Researcher: The target is a helicase associated domain-containing protein from Streptomyces: MGSAPTSQSRRRRQEPGPQQRRDGDGGGTAAGPRRQRPGRLSSAVGERHARSWAADHGHLCPPIKIVRDGFPLGKWLDSQRQLAKKRTSPSPTQQVLATIDPWWNPPWPILWQRAYHHAHTHPRHPVARQWLHNQQRGWPLLHPHQQHLLTTASLLSM

The starting nanobody, numbered sequentially along its chain, is: QVQLQESGGGVVGPGGSLRLACAFSGRTRNILGSAWFRQTPGEERDFVAAIIWFGGITSYGDFVEGRFTITRDNAKNTVNLQMNFLKPEDTADYYCAASKGTAVIENPDYWGQGTQVTVSS

Predicted starting complex, target first:
Amino acid sequence: MGSAPTSQSRRRRQEPGPQQRRDGDGGGTAAGPRRQRPGRLSSAVGERHARSWAADHGHLCPPIKIVRDGFPLGKWLDSQRQLAKKRTSPSPTQQVLATIDPWWNPPWPILWQRAYHHAHTHPRHPVARQWLHNQQRGWPLLHPHQQHLLTTASLLSM
Amino acid sequence: QVQLQESGGGVVGPGGSLRLACAFSGRTRNILGSAWFRQTPGEERDFVAAIIWFGGITSYGDFVEGRFTITRDNAKNTVNLQMNFLKPEDTADYYCAASKGTAVIENPDYWGQGTQVTVSS
Repeated sequence: MGSAPTSQSRRRRQEPGPQQRRDGDGGGTAAGPRRQRPGRLSSAVGERHARSWAADHGHLCPPIKIVRDGFPLGKWLDSQRQLAKKRTSPSPTQQVLATIDPWWNPPWPILWQRAYHHAHTHPRHPVARQWLHNQQRGWPLLHPHQQHLLTTASLLSM
Repeated sequence: QVQLQESGGGVVGPGGSLRLACAFSGRTRNILGSAWFRQTPGEERDFVAAIIWFGGITSYGDFVEGRFTITRDNAKNTVNLQMNFLKPEDTADYYCAASKGTAVIENPDYWGQGTQVTVSS
């Protein structure tokens, strides 16, 4: 016994459009299945890749260069963070991201959070060790929540 | 090596309450959060509740409808699920899980053996 469970909670995909609609212009004479617009497909595709990344890696802070199945996930997540700066409440996409990882958009630089997750996952890697050493040297300058993350994971006792 | 042990399951009548506990042992300092899932035979596991150590952030499956509360007892190194107003459809095996990441629902790294909850009419 020790195998991972075979199932997880998941959202039901919405049904394709239940009625025929003429999107945009009135020239259509035949109706096909409902089509998603390219921008909205990008959001749904982004959410799917984000969930897949989180399932594999435990967080939503991939390096900016990460591409999954041709989708530029790292850049897409950074664009969502930039959009979030302009909003007073989360967009539907940002709500999905927060449900996956409440710390997807932390109140400190994302580069710090990326380095944290790398160090948490690979605490003996030379880059992670140097980064952790630097956090100890600059301890008073860290946000209290950054300090809490580092102490909770026992990374500083290395 | 993280071990999770569930307890508190049992049989209860409709409208009753149960409190499940998940005790953590082993190398638990790398754990960042925990969740409860449930499963009935032949079905996929359903998410019930999650708690993230850092920030105390909780979330619940839609079917919970405010009836369950997840809490962490840091001193006892346990995570508890208070289940109130139980219904027959809550009958299931309940599993505790833990994650080394903050995306606890999507990334359960460790699982307990489960505890049965039966709500009989």

Modeller: All structures and binding outcomes here are computed predictions, not measurements.

Researcher: What does L32A/I57S do to the nanobody?

Modeller: Predicted binding is sharply reduced. In the starting design, CDR1's L32 rests against target H120, and CDR2's I57 against target P102 and W103. Both swaps remove nonpolar bulk, which could leave those rings poorly covered. The variant has no reliable docked arrangement, so that is only an inference.

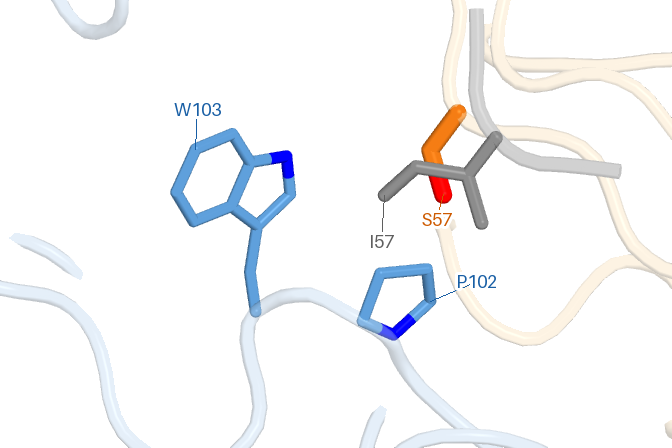
I57S beside target P102 and W103, with the old side chain gray, the new one orange and target residues blue. Each close-up shows one of several predicted models, with close polar atoms joined by dashes; some don't hold up in repeat predictions, and the text doesn't count them.

Researcher: And R29M/N30F/F54N?

Modeller: This is predicted to destabilize the complex greatly. In CDR1, R29 originally meets target S154, and N30 has a backbone hydrogen bond with target H120. CDR2's F54 lies against target W103, H148 and L149, a largely hydrophobic patch that asparagine would cover less well. The new pose is uncertain, and no swap can be singled out.

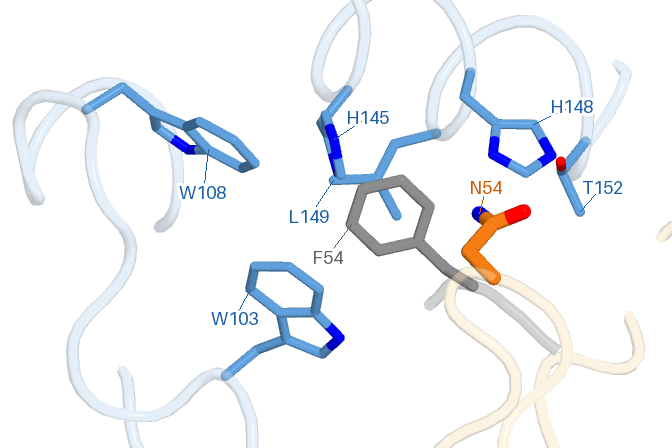
F54N overlaid on the earlier pose, among target W103, H145, H148, L149 and T152.

Researcher: How does I57D/G101A/N107P fare?

Modeller: Predicted binding falls steeply, with no dependable pose. Aspartate puts a charge where I57 meets the target's proline and tryptophan. In CDR3, G101 only grazes target G58, while N107 touches it and hydrogen-bonds to the backbone of target A55. Proline cannot donate that bond, and both CDR3 swaps could restrict the loop's shape.

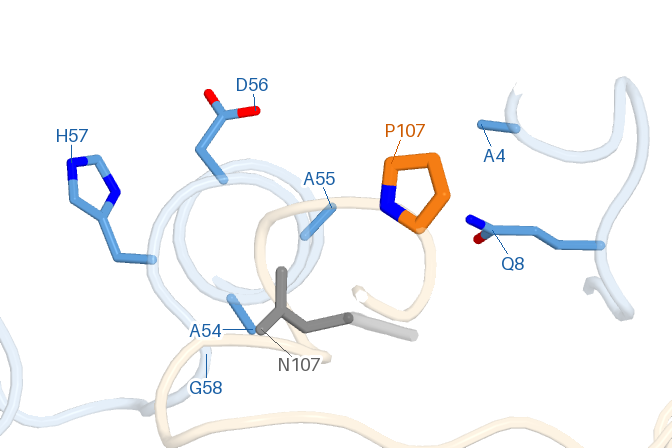
N107P overlaid on the earlier pose, near target A54, A55, D56 and G58.

Researcher: What about R29M/A103W?

Modeller: A large destabilization is predicted. The binder's A103, in CDR3, nestles against target G58 and I100 and forms a backbone-to-backbone hydrogen bond with G58. So close an approach may leave no room for tryptophan. However, methionine also replaces R29 beside target S154, and no trustworthy pose emerges to check either effect.

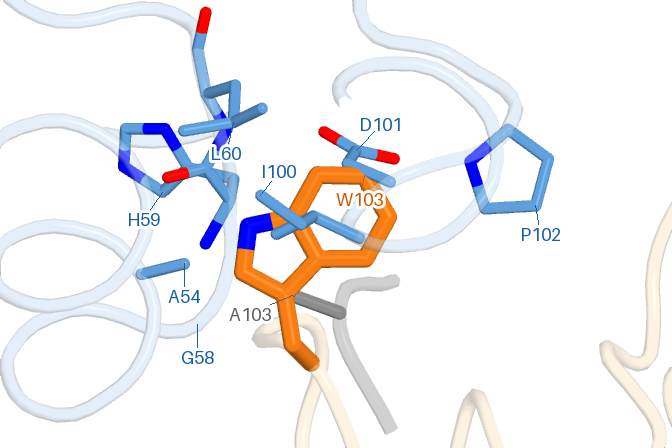
A103W overlaid on the earlier pose, near target G58, H59, I100 and D101.

Researcher: What happens with R29K/F54W/I57L?

Modeller: Predicted binding is much reduced, and the binder's placement is unresolved. Each swap keeps its chemical class: positive at 29, aromatic at 54, aliphatic at 57. Since F54 and I57 both lean on target W103, a larger ring and different branching may fit poorly there. The starting design is still the working design.

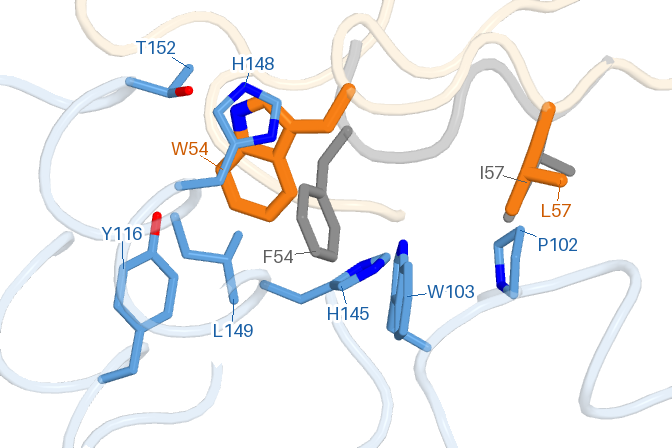
F54W/I57L overlaid on the earlier pose, near target P102, W103, H148 and L149.

Researcher: And I52F/I57F?

Modeller: This pair is predicted to stabilize the complex substantially, and it becomes the working design. CDR2's I52 only skims target P102 and W103, whereas F52 sits against P102. F57 keeps the isoleucine's contacts with both. Aromatic faces suit proline and tryptophan rings, which may explain the gain, though the swaps share the credit. As the pose shifts, binder F54 trades target H148 for P102, and binder T102 reaches target H117.

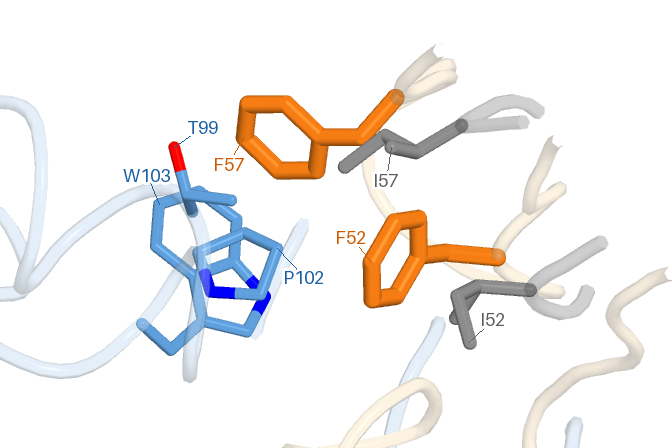
I52F/I57F beside target T99, P102 and W103.

Researcher: What does F54L/S59N do on that background?

Modeller: Predicted binding is reduced. L54 keeps target W103 and L149 and adds H145 and H148, but gives up P102. Binder position 59 stays marginal to target T99. The pose moves, bringing binder T102 against target W103 and binder E106 against target A55, while N30 and L32 lose their hold on target H120. The new contacts apparently do not repay those losses.

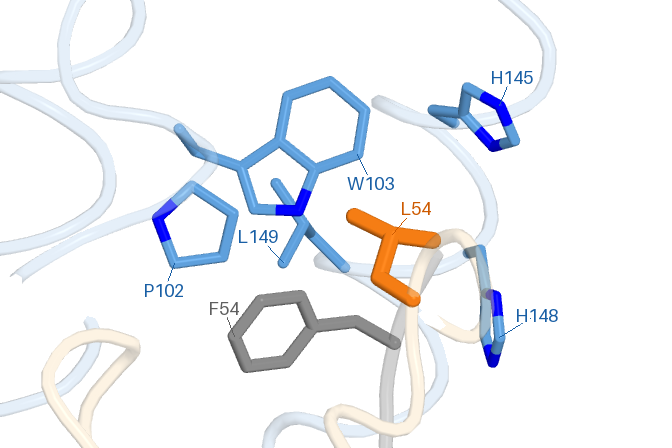
F54L among target P102, W103, H145, H148 and L149.

Researcher: How about R29N/I31L/L32Q, all in CDR1?

Modeller: They are predicted to destabilize the complex severely. N29 gains a hydrogen bond to target S154, and Q32 makes one to target Y116 in place of leucine's contact with H120. Position 31 still only brushes target T152. In the shifted pose, binder F54 slides from target P102 and W103 toward H148 and T152, and binder K100 loses its backbone hydrogen bond with H120. Polar gains at the edge seem a poor exchange for these contacts.

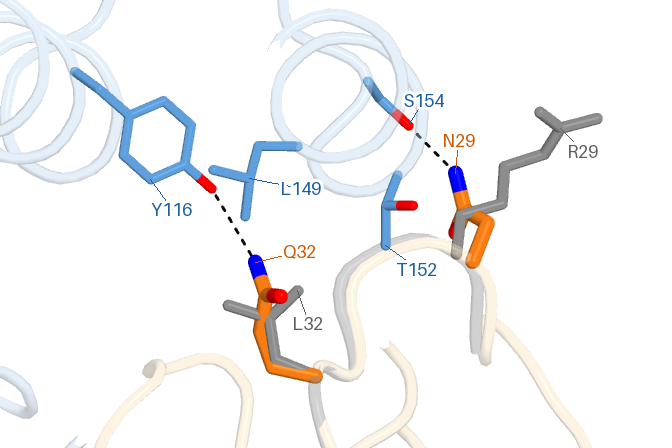
L32Q and R29N near target Y116, L149, T152 and S154, with the old binder overlaid on the new pose.

Researcher: What is the outcome of R29K/F52W/D109Q?

Modeller: Predicted binding is improved, and all three swaps enter the working design. K29 lies loosely by target T152, A153 and S154, where arginine rested against S154. W52 keeps the contact with target P102, offering a broader ring. CDR3 position 109 loses a negative charge but has no persistent target contact before or after. The pose shifts, and the contacts do not explain the gain.

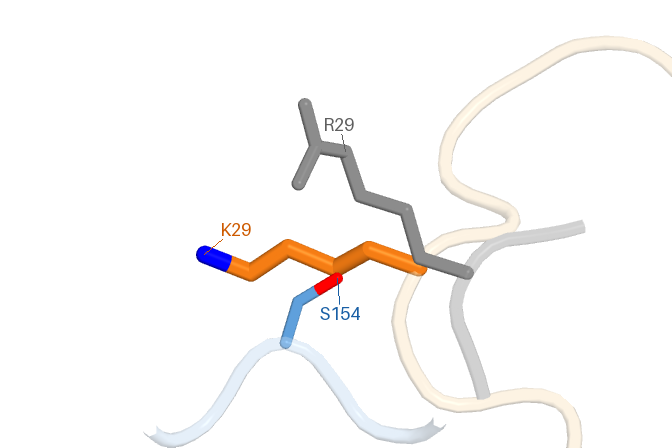
R29K beside target S154.

Researcher: And G55D/A103S?

Modeller: A large loss of binding is predicted, without a credible pose. CDR2's G55 just skirts target H148, and aspartate adds charge while limiting backbone freedom. Serine puts a hydroxyl where A103's methyl meets target G58 and I100, possibly burying it without a partner. Either could be responsible.

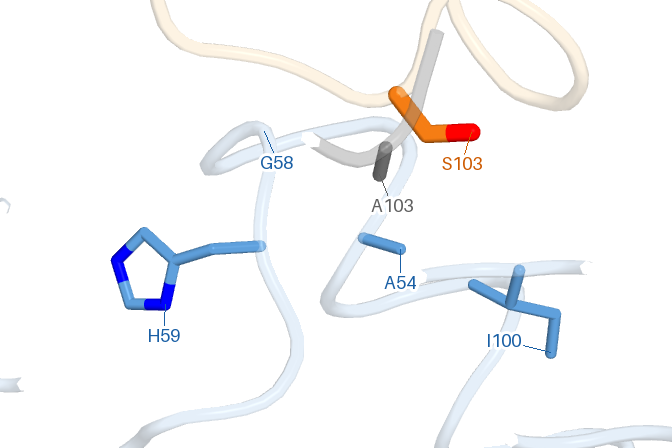
A103S overlaid on the earlier pose, near target A54, G58, H59 and I100.

Researcher: What about K29Q/N30T/A103L?

Modeller: The complex is predicted to be far less stable, and its geometry is uncertain. K29 has little contact to lose, but N30 both touches target H120 and has a backbone hydrogen bond with it, which a branched threonine could disturb. Leucine keeps binder position 103 nonpolar, yet may crowd the backbone pairing with target G58.

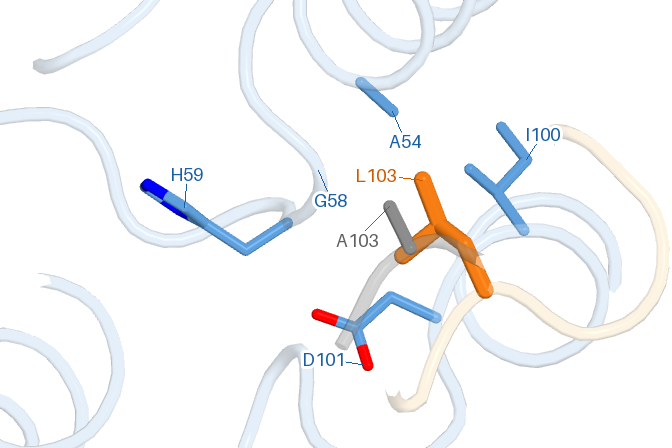
A103L near target A54, G58, H59, I100 and D101.

Researcher: How does N30D/I105A compare?

Modeller: Predicted binding is essentially unchanged, so the working design stays. D30 leaves target H120 for a loose position near T152 through S154. In CDR3, A105 drops isoleucine's faint contact with target T99. The pose adjusts: binder L32 gains target L149, W52 gains target W103, and F54 exchanges target P102 for H145. These may offset the losses, suggesting that N30's bond is dispensable.

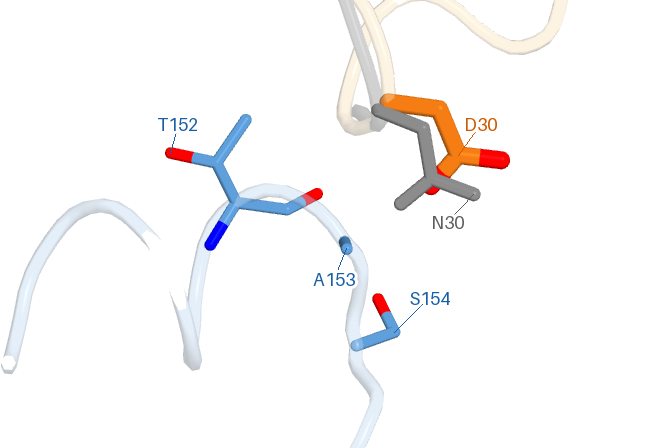
N30D near target T152, A153 and S154, with the old binder overlaid on the new pose.

Researcher: And T58I/A103G/N107D?

Modeller: Predicted binding drops heavily, and no pose can be trusted. Binder T58, in CDR2, has no lasting target contact to begin with. Glycine removes A103's methyl from target G58 and I100 and loosens the loop. Aspartate lacks the amide with which N107 can donate a hydrogen bond to target A55's backbone. The CDR3 swaps are plausible causes, but neither is isolated.

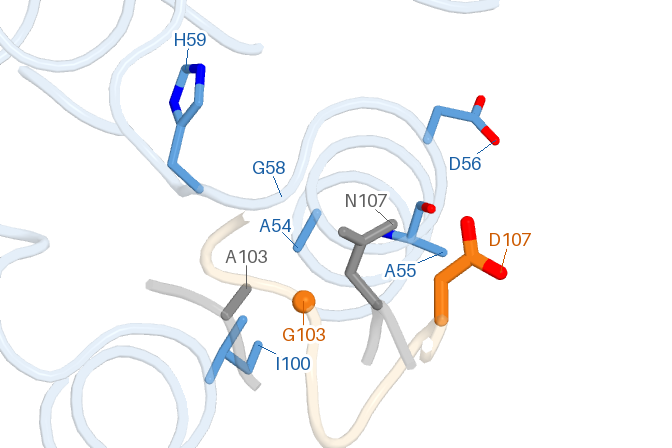
A103G/N107D overlaid on the earlier pose, near target A54, A55, G58 and I100.

Researcher: What does F54S/G55P/E106G do?

Modeller: It is predicted to destabilize the complex. In a shifted pose, S54 leaves target P102, forms a backbone hydrogen bond with W103 and a hydrogen bond to H148, and touches L149 and T152. P55 settles against target W103 and H145, perhaps partly replacing the lost ring. In CDR3, G106 gives up glutamate's salt bridge to target R51 and its contacts with A54 and I100, which may outweigh those gains.

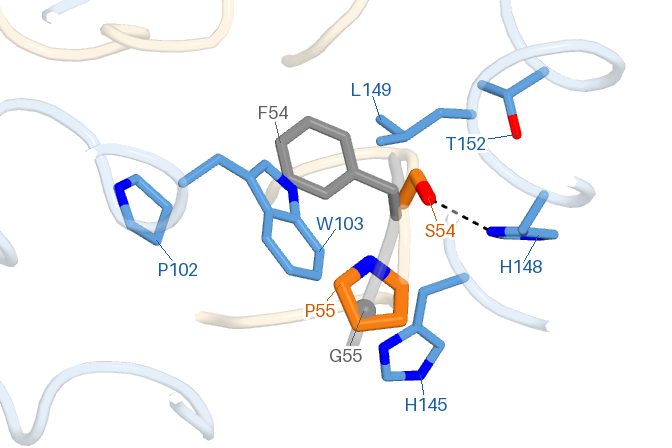
F54S/G55P among target P102, W103, H145, H148, L149 and T152.

Researcher: And L32I/I105Y?

Modeller: Predicted binding is greatly reduced, with no well-defined pose. Isoleucine branches closer to the backbone than L32 and may meet target H120 less well. Tyrosine adds considerable bulk where I105 only grazes target T99. Their effects cannot be separated.

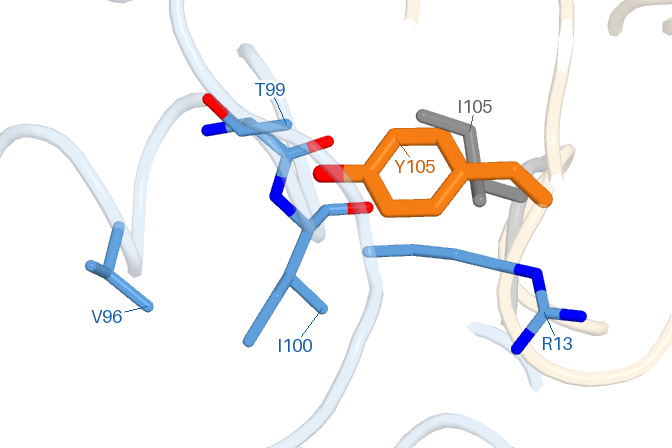
I105Y overlaid on the earlier pose, near target R13, V96, T99 and I100.

Researcher: Which design is best overall?

Modeller: The one carrying R29K/I52W/I57F/D109Q relative to the start. Its predicted binding is greatly improved, and its interface is modelled with confidence. Its sequence is: QVQLQESGGGVVGPGGSLRLACAFSGRTKNILGSAWFRQTPGEERDFVAAIWWFGGFTSYGDFVEGRFTITRDNAKNTVNLQMNFLKPEDTADYYCAASKGTAVIENPQYWGQGTQVTVSS

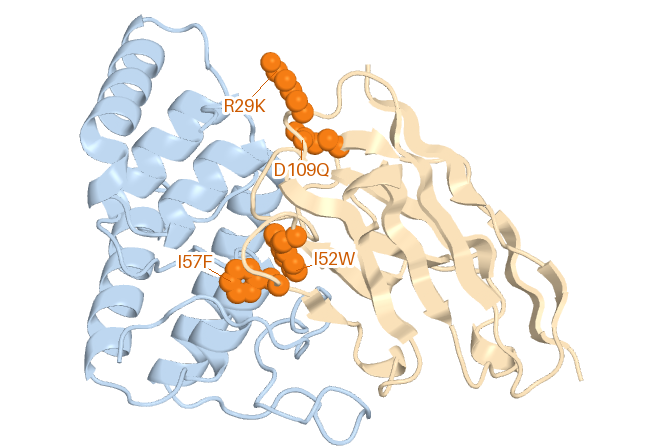
The final complex, with the target pale blue, the binder pale orange and side chains that differ from the start as orange spheres.

Researcher: What does this target want from a binder?

Modeller: The predictions favor an aromatic CDR2. W52, F54 and F57 gather around target P102, with the phenylalanines also covering W103, F54 reaching L149, and W53 meeting T152. Designs with serine, aspartate or leucine at 57, or any tested replacement of F54, have reduced predicted binding.

In CDR3, they favor T102 and A103 pairing with the backbone of target G58, T102 hydrogen-bonding to target D101, an acidic E106 opposite target R51, and N107's amide by target A55. Alanine appears to suit 103, since designs with larger, smaller or polar residues there are all predicted to bind far more weakly.

At target H120, they favor the binder's L32 and the backbone hydrogen bond involving K100, while positions 29 and 30 tolerate some change. Avoid crowding the CDR3 backbone pairing, removing the salt bridge, or trading nonpolar contacts for peripheral hydrogen bonds. Every design combines swaps, so these preferences for individual positions remain inferences.